Nanobody variants against ApaG

A tyrosine sits in a run of small residues along one beta strand of the protein ApaG, and the starting nanobody lays its CDR3 loop against this stretch.

The target sequence is: MDVSQPRIQIQVHTKYVEEQSNPELARYIFAYIITIKNHSSESVQLLSRRWLITDANGKQISVEGDGVVGQQPFIDAGDEYTYSSGTALDTPVGVMQGQYIMHDAQGKEFVVEIEPFRLAVPNILN

The starting nanobody is: QVQLVESGGGLVQPGGSLRLSCAASGFTSDILLMGWYRQAPGKQRELVARFIVDGSIDYADSVKGRFTISGDNAKNTVYLQMNSLKPEDTAVYYCNAMKVPWDVNSPGRHYWGQGTQVTVSS

Predicted starting complex, target first:
């Protein structure tokens, strides 16, 4: 017996947060906006996330935790969930990637990969 | 402290047009997204259109080609031009925004207006 994995789409947008950053102290703050779209016919639940964050010097930080922004949302069939959060880099460019751990409608765990996305200070002059 | 104020709703015949506007005030940090959701009686709230801070625009499939979101994040105002209106577009339309959280441990918050009624009927 095989249970097909629900189709989940991840959409990511980013923003450099200049007012919370301090380049003189090598602190670059980025917000990211993630939309999780449930294209399946049944409800799913987000349980936890795993992040790998790599800066321009190759330094890597792993982050894991229950939920996102303090929530373990149910996302109904055909619906979506949008949230924002942030991270700090030591460099003006880096990459973020990871996984969501989810439950399908029967409570079976499955993993949704999050494609690597770039965090970068925009080029103000060009 | 953030306030979202919608205007432009009303009664219109099928095939007609309406323009909604939403003015945001009280923001202490940049807006990450701003746009419109709608809720018809007995149905779940659904996305209509939103402007994302990176310049991207999302439209629901049911409104593509008929509705246009516009605005200027410097003015904290978005508009929804609704053309070729259909009875199924009847709903309360809510303005929605999300701003940059003040630190990495603060949850991002969705802000909502009170809604404006759009009714498409002969």
């Amino acid at each position: 017996m095989d249970v097909s994995q629900p189709r989940i789409q991840i959409q990511v947008h980013t923003k450099y947060v200049e007012e919370q950053s301090n380049p003189e102290l090598a602190r670059y703050i980025f917000a990211y906006i993630i939309t999780i779209k449930n294209h399946s016919s049944e409800s799913v639940q987000l349980l936890s996330r795993r992040w790998l964050i790599t800066d321009a010097n190759g330094k890597q930080i792993s982050v894991e935790g229950d939920g996102v922004v303090g929530q373990q949302p149910f996302i109904d069939a055909g619906d979506e969930y949008t949230y924002s959060s942030g991270t700090a880099l030591d460099t003006p460019v880096g990459v973020m990637q990871g996984q969501y751990i989810m439950h399908d409608a029967q409570g079976k765990e499955f993993v949704v990969e999050i494609e690597p996305f770039r965090l970068a200070v925009p080029n103000i002059l060009n | 402290q953030v306030q979202l104020v919608e205007s432009g709703g009303g009664l219109v015949q099928p095939g007609g047009s309406l323009r909604l506007s939403c003015a945001a005030s009280g923001f202490t940090s940049d807006i990450l997204l701003m746009g419109w959701y709608r809720q018809a009686p007995g149905k779940q709230r659904e996305l209509v259109a939103r402007f994302i801070v990176d310049g991207s625009i999302d439209y629901a499939d049911s409104v593509k080609g008929r509705f246009t979101i516009s605005g200027d994040n410097a003015k904290n105002t978005v508009y929804l031009q609704m053309n070729s209106l259909k009875p199924e577009d009847t709903a309360v339309y809510y303005c929605n925004a999300m701003k940059v959280p003040w630190d990495v441990n603060s949850p991002g918050r969705h802000y909502w207006g009170q809604g404006t009624q759009v009714t498409v009927s002969s």

That tyrosine is target Tyr83. Numbering is sequential along each chain and follows no antibody scheme. All structures here are models, and every statement about binding is a prediction computed from them, not a measurement. Each variant changes the template, the best binder so far.

I52S, M98T and V100L together are predicted to destabilize the complex severely. In the template, binder Ile52 rests on target His13, binder Met98 on target Tyr83 and Ser84, and binder Val100 on target Val17. The variant cannot be placed reliably, so contacts do not reveal which change is responsible.

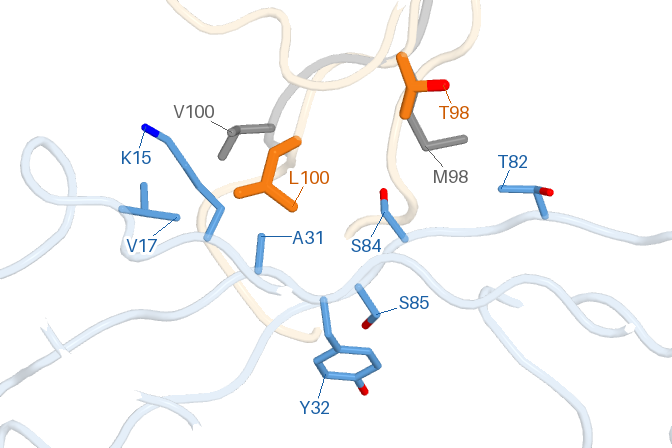
V100L and M98T overlaid on the template pose near target Val17, Ala31 and Ser84, with old side chains gray, new ones orange and target residues blue. In every panel, a dashed line is a polar contact in that particular model; the text follows the consensus of the predictions, so the two can differ.

With W102S, predicted binding is improved. Binder position 102 hydrogen-bonds to target Gln20 through its backbone before and after, so that bond needs no indole ring. Binder Leu33, Arg50 and Pro101 gain contacts with target Ile33, Thr82 and Ala31, respectively, while binder Val104 leaves target Gly86. The smaller residue may let the loop settle more closely. This becomes the template.

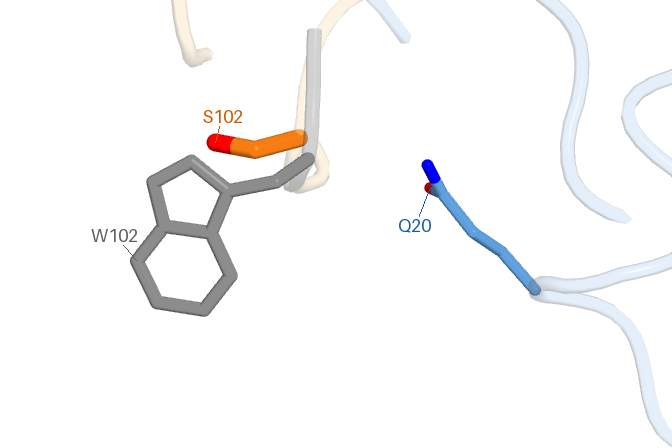
W102S beside target Gln20.

P101T sharply lowers predicted affinity. Threonine keeps the backbone bond to target Gln20 but loses proline's packing against target Ala31 and Ser85. Backbone bonds from binder Asn105 and Ser106 to target Gly86 and Ser85 also disappear, suggesting that the rigid proline shapes the loop beyond it.

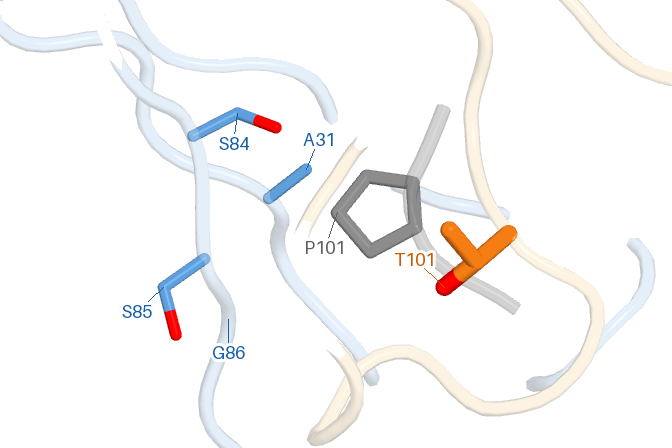
P101T near target Ala31, Ser85 and Gly86.

M98L with S106G is predicted to stabilize the complex. Leucine contacts target Ser84, where methionine also reached target Thr82 and Tyr83. Glycine preserves the backbone bond to target Ser85, and binder Asn105 gains one there, although binder Asp30 loses its salt bridge to target Lys15. Glycine may ease the loop's fit, or leucine may suit the space better. Both changes enter the template.

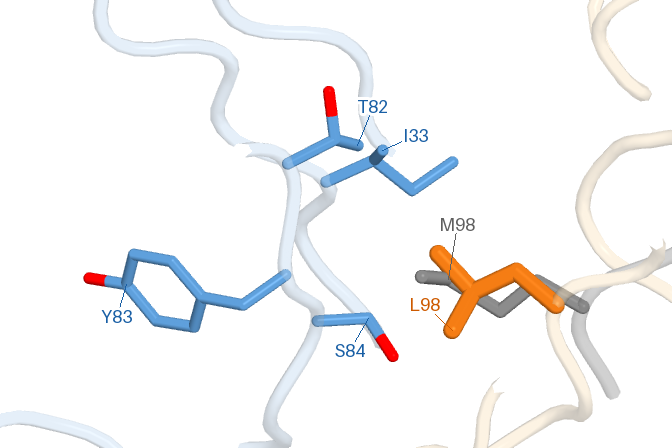
M98L near target Ile33, Thr82, Tyr83 and Ser84.

With K99T, N105G and P107L, predicted affinity increases. Binder Lys99 only grazed target Ser84, whereas Thr99 forms a backbone hydrogen bond to it. Binder Gly105 keeps the backbone pairing with target Gly86 but drops the bond to target Ser85. Binder Leu107 extends proline's contact with target Val69 to target Gln71 and Tyr83, plausibly burying more nonpolar surface. All three changes carry forward.

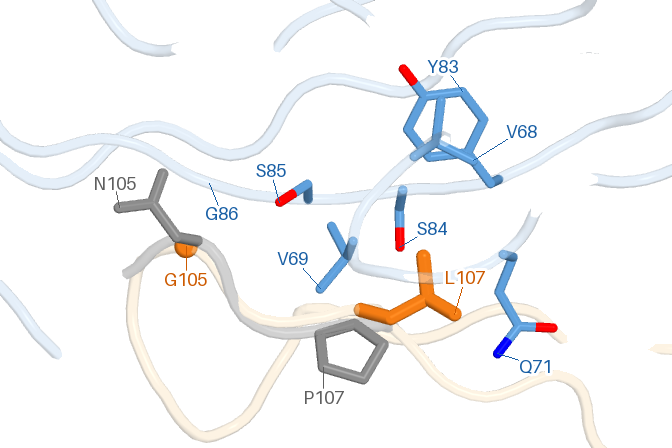
P107L and N105G near target Val69, Gln71, Tyr83 and Gly86.

G105N leaves predicted binding essentially unchanged. Asparagine makes only glancing contact, and the backbone pairing with target Gly86 passes to binder Val104. This reversal suggests that the preceding gain owes more to K99T, P107L or both. The template keeps glycine.

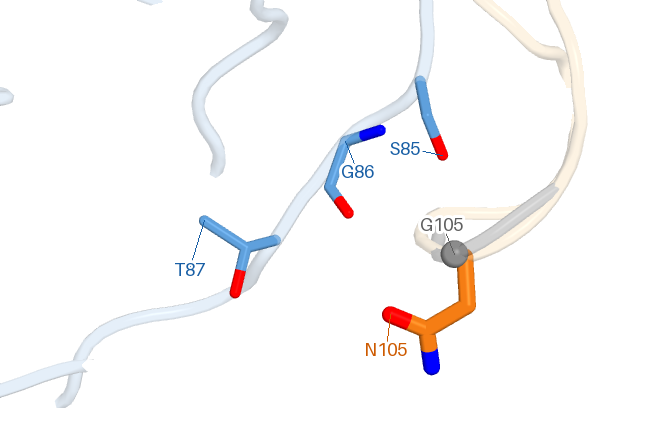
G105N beside target Ser85, Gly86 and Thr87.

V53Y gives about the same predicted affinity. Tyrosine retains valine's contact with target Lys15, and also lies against target Thr14 and hydrogen-bonds to its backbone. Losses nearby may offset this: binder Arg50 gives up its bond to target Thr35, and binder Asp54 its packing against target His13. Valine stays.

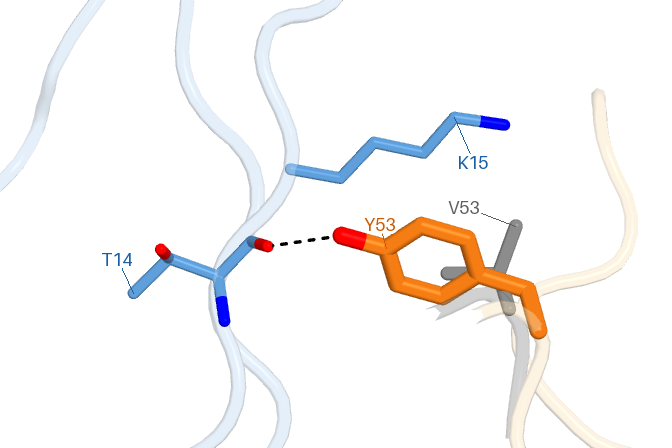
V53Y beside target Thr14 and Lys15.

With G105S, the modelled interface is neither better nor worse. Serine's backbone bonds to target Ser85, and binder Val104 again takes over the pairing with target Gly86. The loop appears able to redistribute these bonds at little cost, and the template stands.

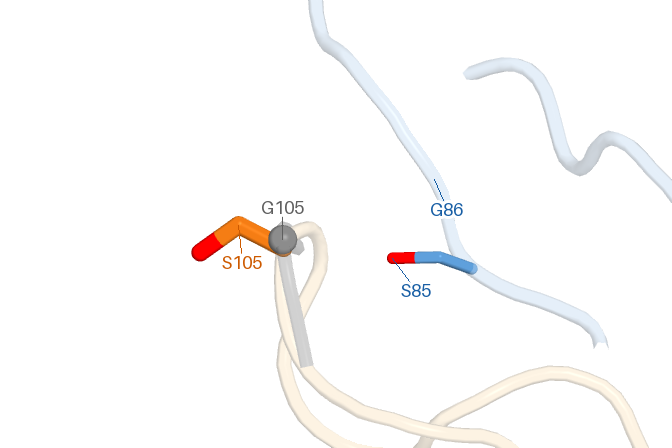
G105S beside target Ser85 and Gly86.

R50I with V100D greatly reduces predicted binding, and the nanobody docks differently. Binder Arg50 had a hydrogen bond to target Thr35 and a salt bridge to target Glu80; isoleucine's side chain can make neither and lies against target Ile33 and Ser84. Binder Asp100 pairs with target Arg27, abandoning valine's place on target Val17 and Ala31. Removing a polar anchor and putting charge at a nonpolar patch could each contribute.

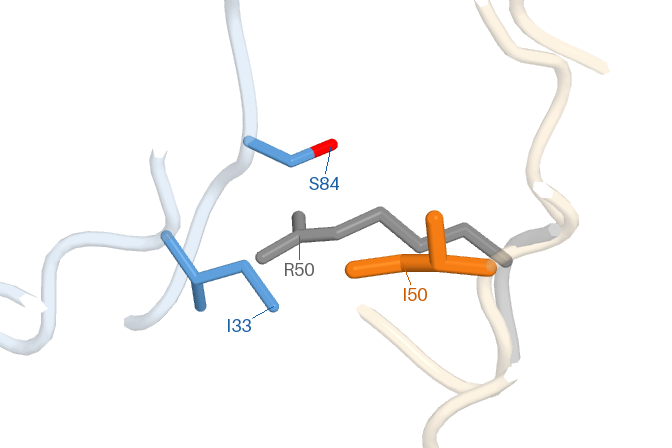
R50I near target Ile33 and Ser84, with the template overlaid on the variant's pose.

S102T has no appreciable effect on predicted affinity. In the current template, serine only brushes target Gln20, and threonine does the same, so the added methyl group seems to have little to engage. Serine is retained.

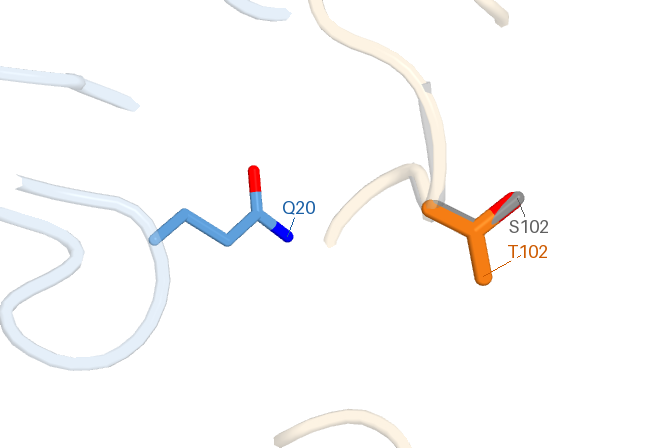
S102T beside target Gln20.

Under V100P and G108D, the modelled interface deteriorates markedly and the pose shifts. Binder position 100 trades target Val17 and Ala31 for target Ile29. Binder Gly108's backbone pairing with target Ser84 gives way to aspartate hydrogen bonds with target Ser85 and Gly86. Either proline's constraint or the loss of glycine's freedom could pull the loop out of register.

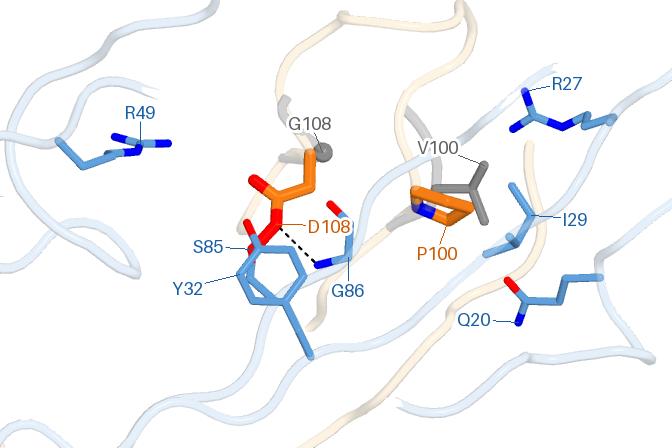
G108D and V100P near target Ile29, Ser85 and Gly86, with the template overlaid on the variant's pose.

L98F is predicted to destabilize the complex greatly. Leucine fits against target Tyr83 and Ser84, while the phenylalanine variant has no dependable pose to inspect. Since methionine and leucine are both accommodated, the broad, rigid ring may be too bulky here.

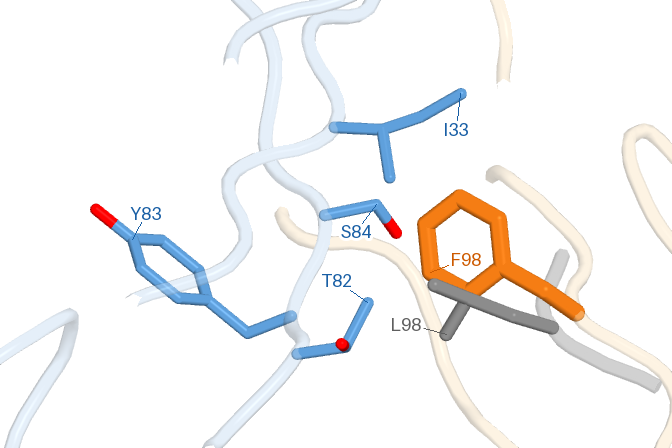
L98F overlaid on the template pose near target Ile33, Tyr83 and Ser84.

For L32D, S56T and P101F together, predicted affinity is much lower. In the template, binder Leu32 nestles among target Lys15, Ala31 and Ile33, binder Ser56 skims target His13, and binder Pro101 meets target Gln20 and Ser85. The variant's placement is too uncertain to supply new contacts. Charge in a largely nonpolar spot and loss of the proline are both plausible causes.

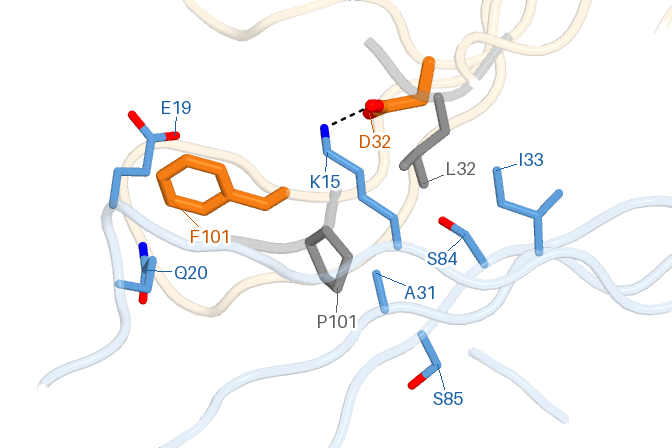
P101F and L32D with target Lys15, Gln20, Ala31, Ile33 and Ser85.

D30G with I57T leaves predicted binding about level. Glycine removes a negative charge near target Glu19, and neither residue at binder position 57 holds a lasting contact. Binder Asp58 gains a salt bridge to target Lys37, but binder Arg50 loses its bond to target Thr35 and binder Asp54 its packing against target His13. These effects may cancel, and neither change is kept.

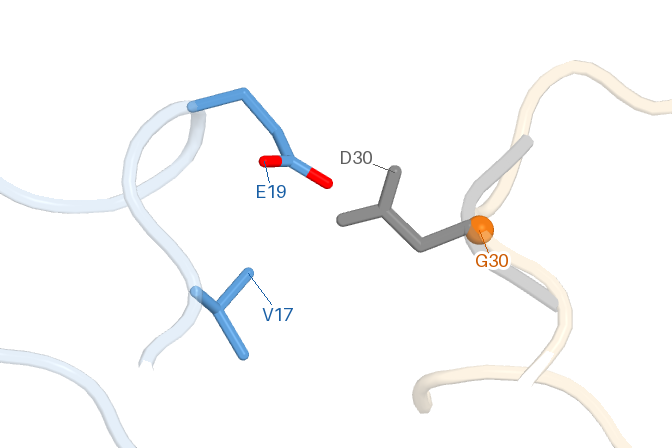
D30G near target Val17 and Glu19.

After L107F, predicted affinity is effectively unchanged. Like leucine, phenylalanine covers target Val69 and Tyr83, while exchanging target Gln71 for target Val68 and Ser85. This patch appears to have room for either hydrophobic side chain, and leucine stays.

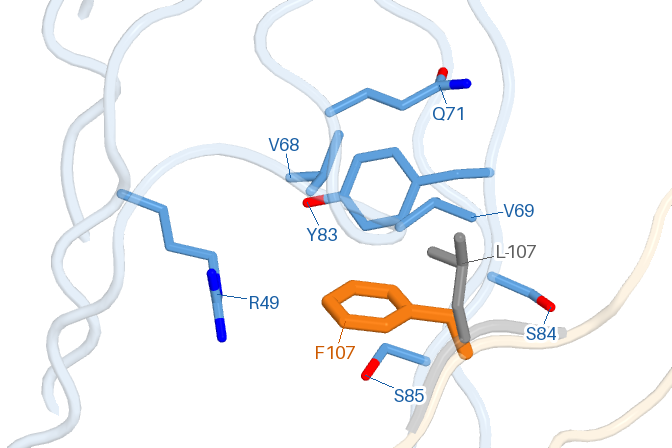
L107F near target Val68, Val69, Gln71, Tyr83 and Ser85.

The best design overall carries M98L, K99T, W102S, N105G, S106G and P107L. Its predicted binding is greatly improved over the start, and its interface is modelled with confidence.

Its sequence is: QVQLVESGGGLVQPGGSLRLSCAASGFTSDILLMGWYRQAPGKQRELVARFIVDGSIDYADSVKGRFTISGDNAKNTVYLQMNSLKPEDTAVYYCNALTVPSDVGGLGRHYWGQGTQVTVSS

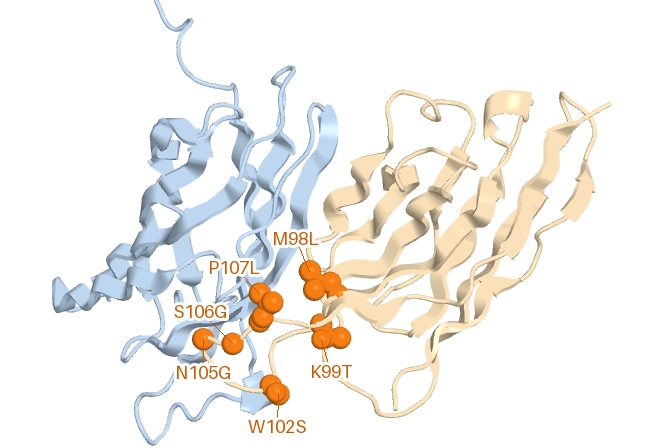
The final complex, with the target pale blue, the binder pale orange and side chains that differ from the start as orange spheres.

The predictions favor a CDR3 whose backbone hydrogen-bonds along target Ser84 to Gly86, here through binder Thr99, Gly105, Gly106 and Gly108, with Pro101 apparently setting the loop's shape. Around target Tyr83, they favor an aliphatic residue such as leucine at binder position 98, and leucine or phenylalanine at 107. Binder position 102 does better with serine or threonine than with tryptophan, while 105 accepts glycine, serine or asparagine.

Across the neighboring strands, the favored models keep nonpolar binder Leu32 and Val100 over the patch formed by target Val17, Ala31 and Ile33, and positive binder Arg50 opposite target Glu80. The clearest things to avoid in the binder are phenylalanine at 98 and threonine in place of Pro101. With less certainty, because they appear only in combinations, the predictions also disfavor acidic residues at 32, 100 or 108, proline at 100, and removal of Arg50.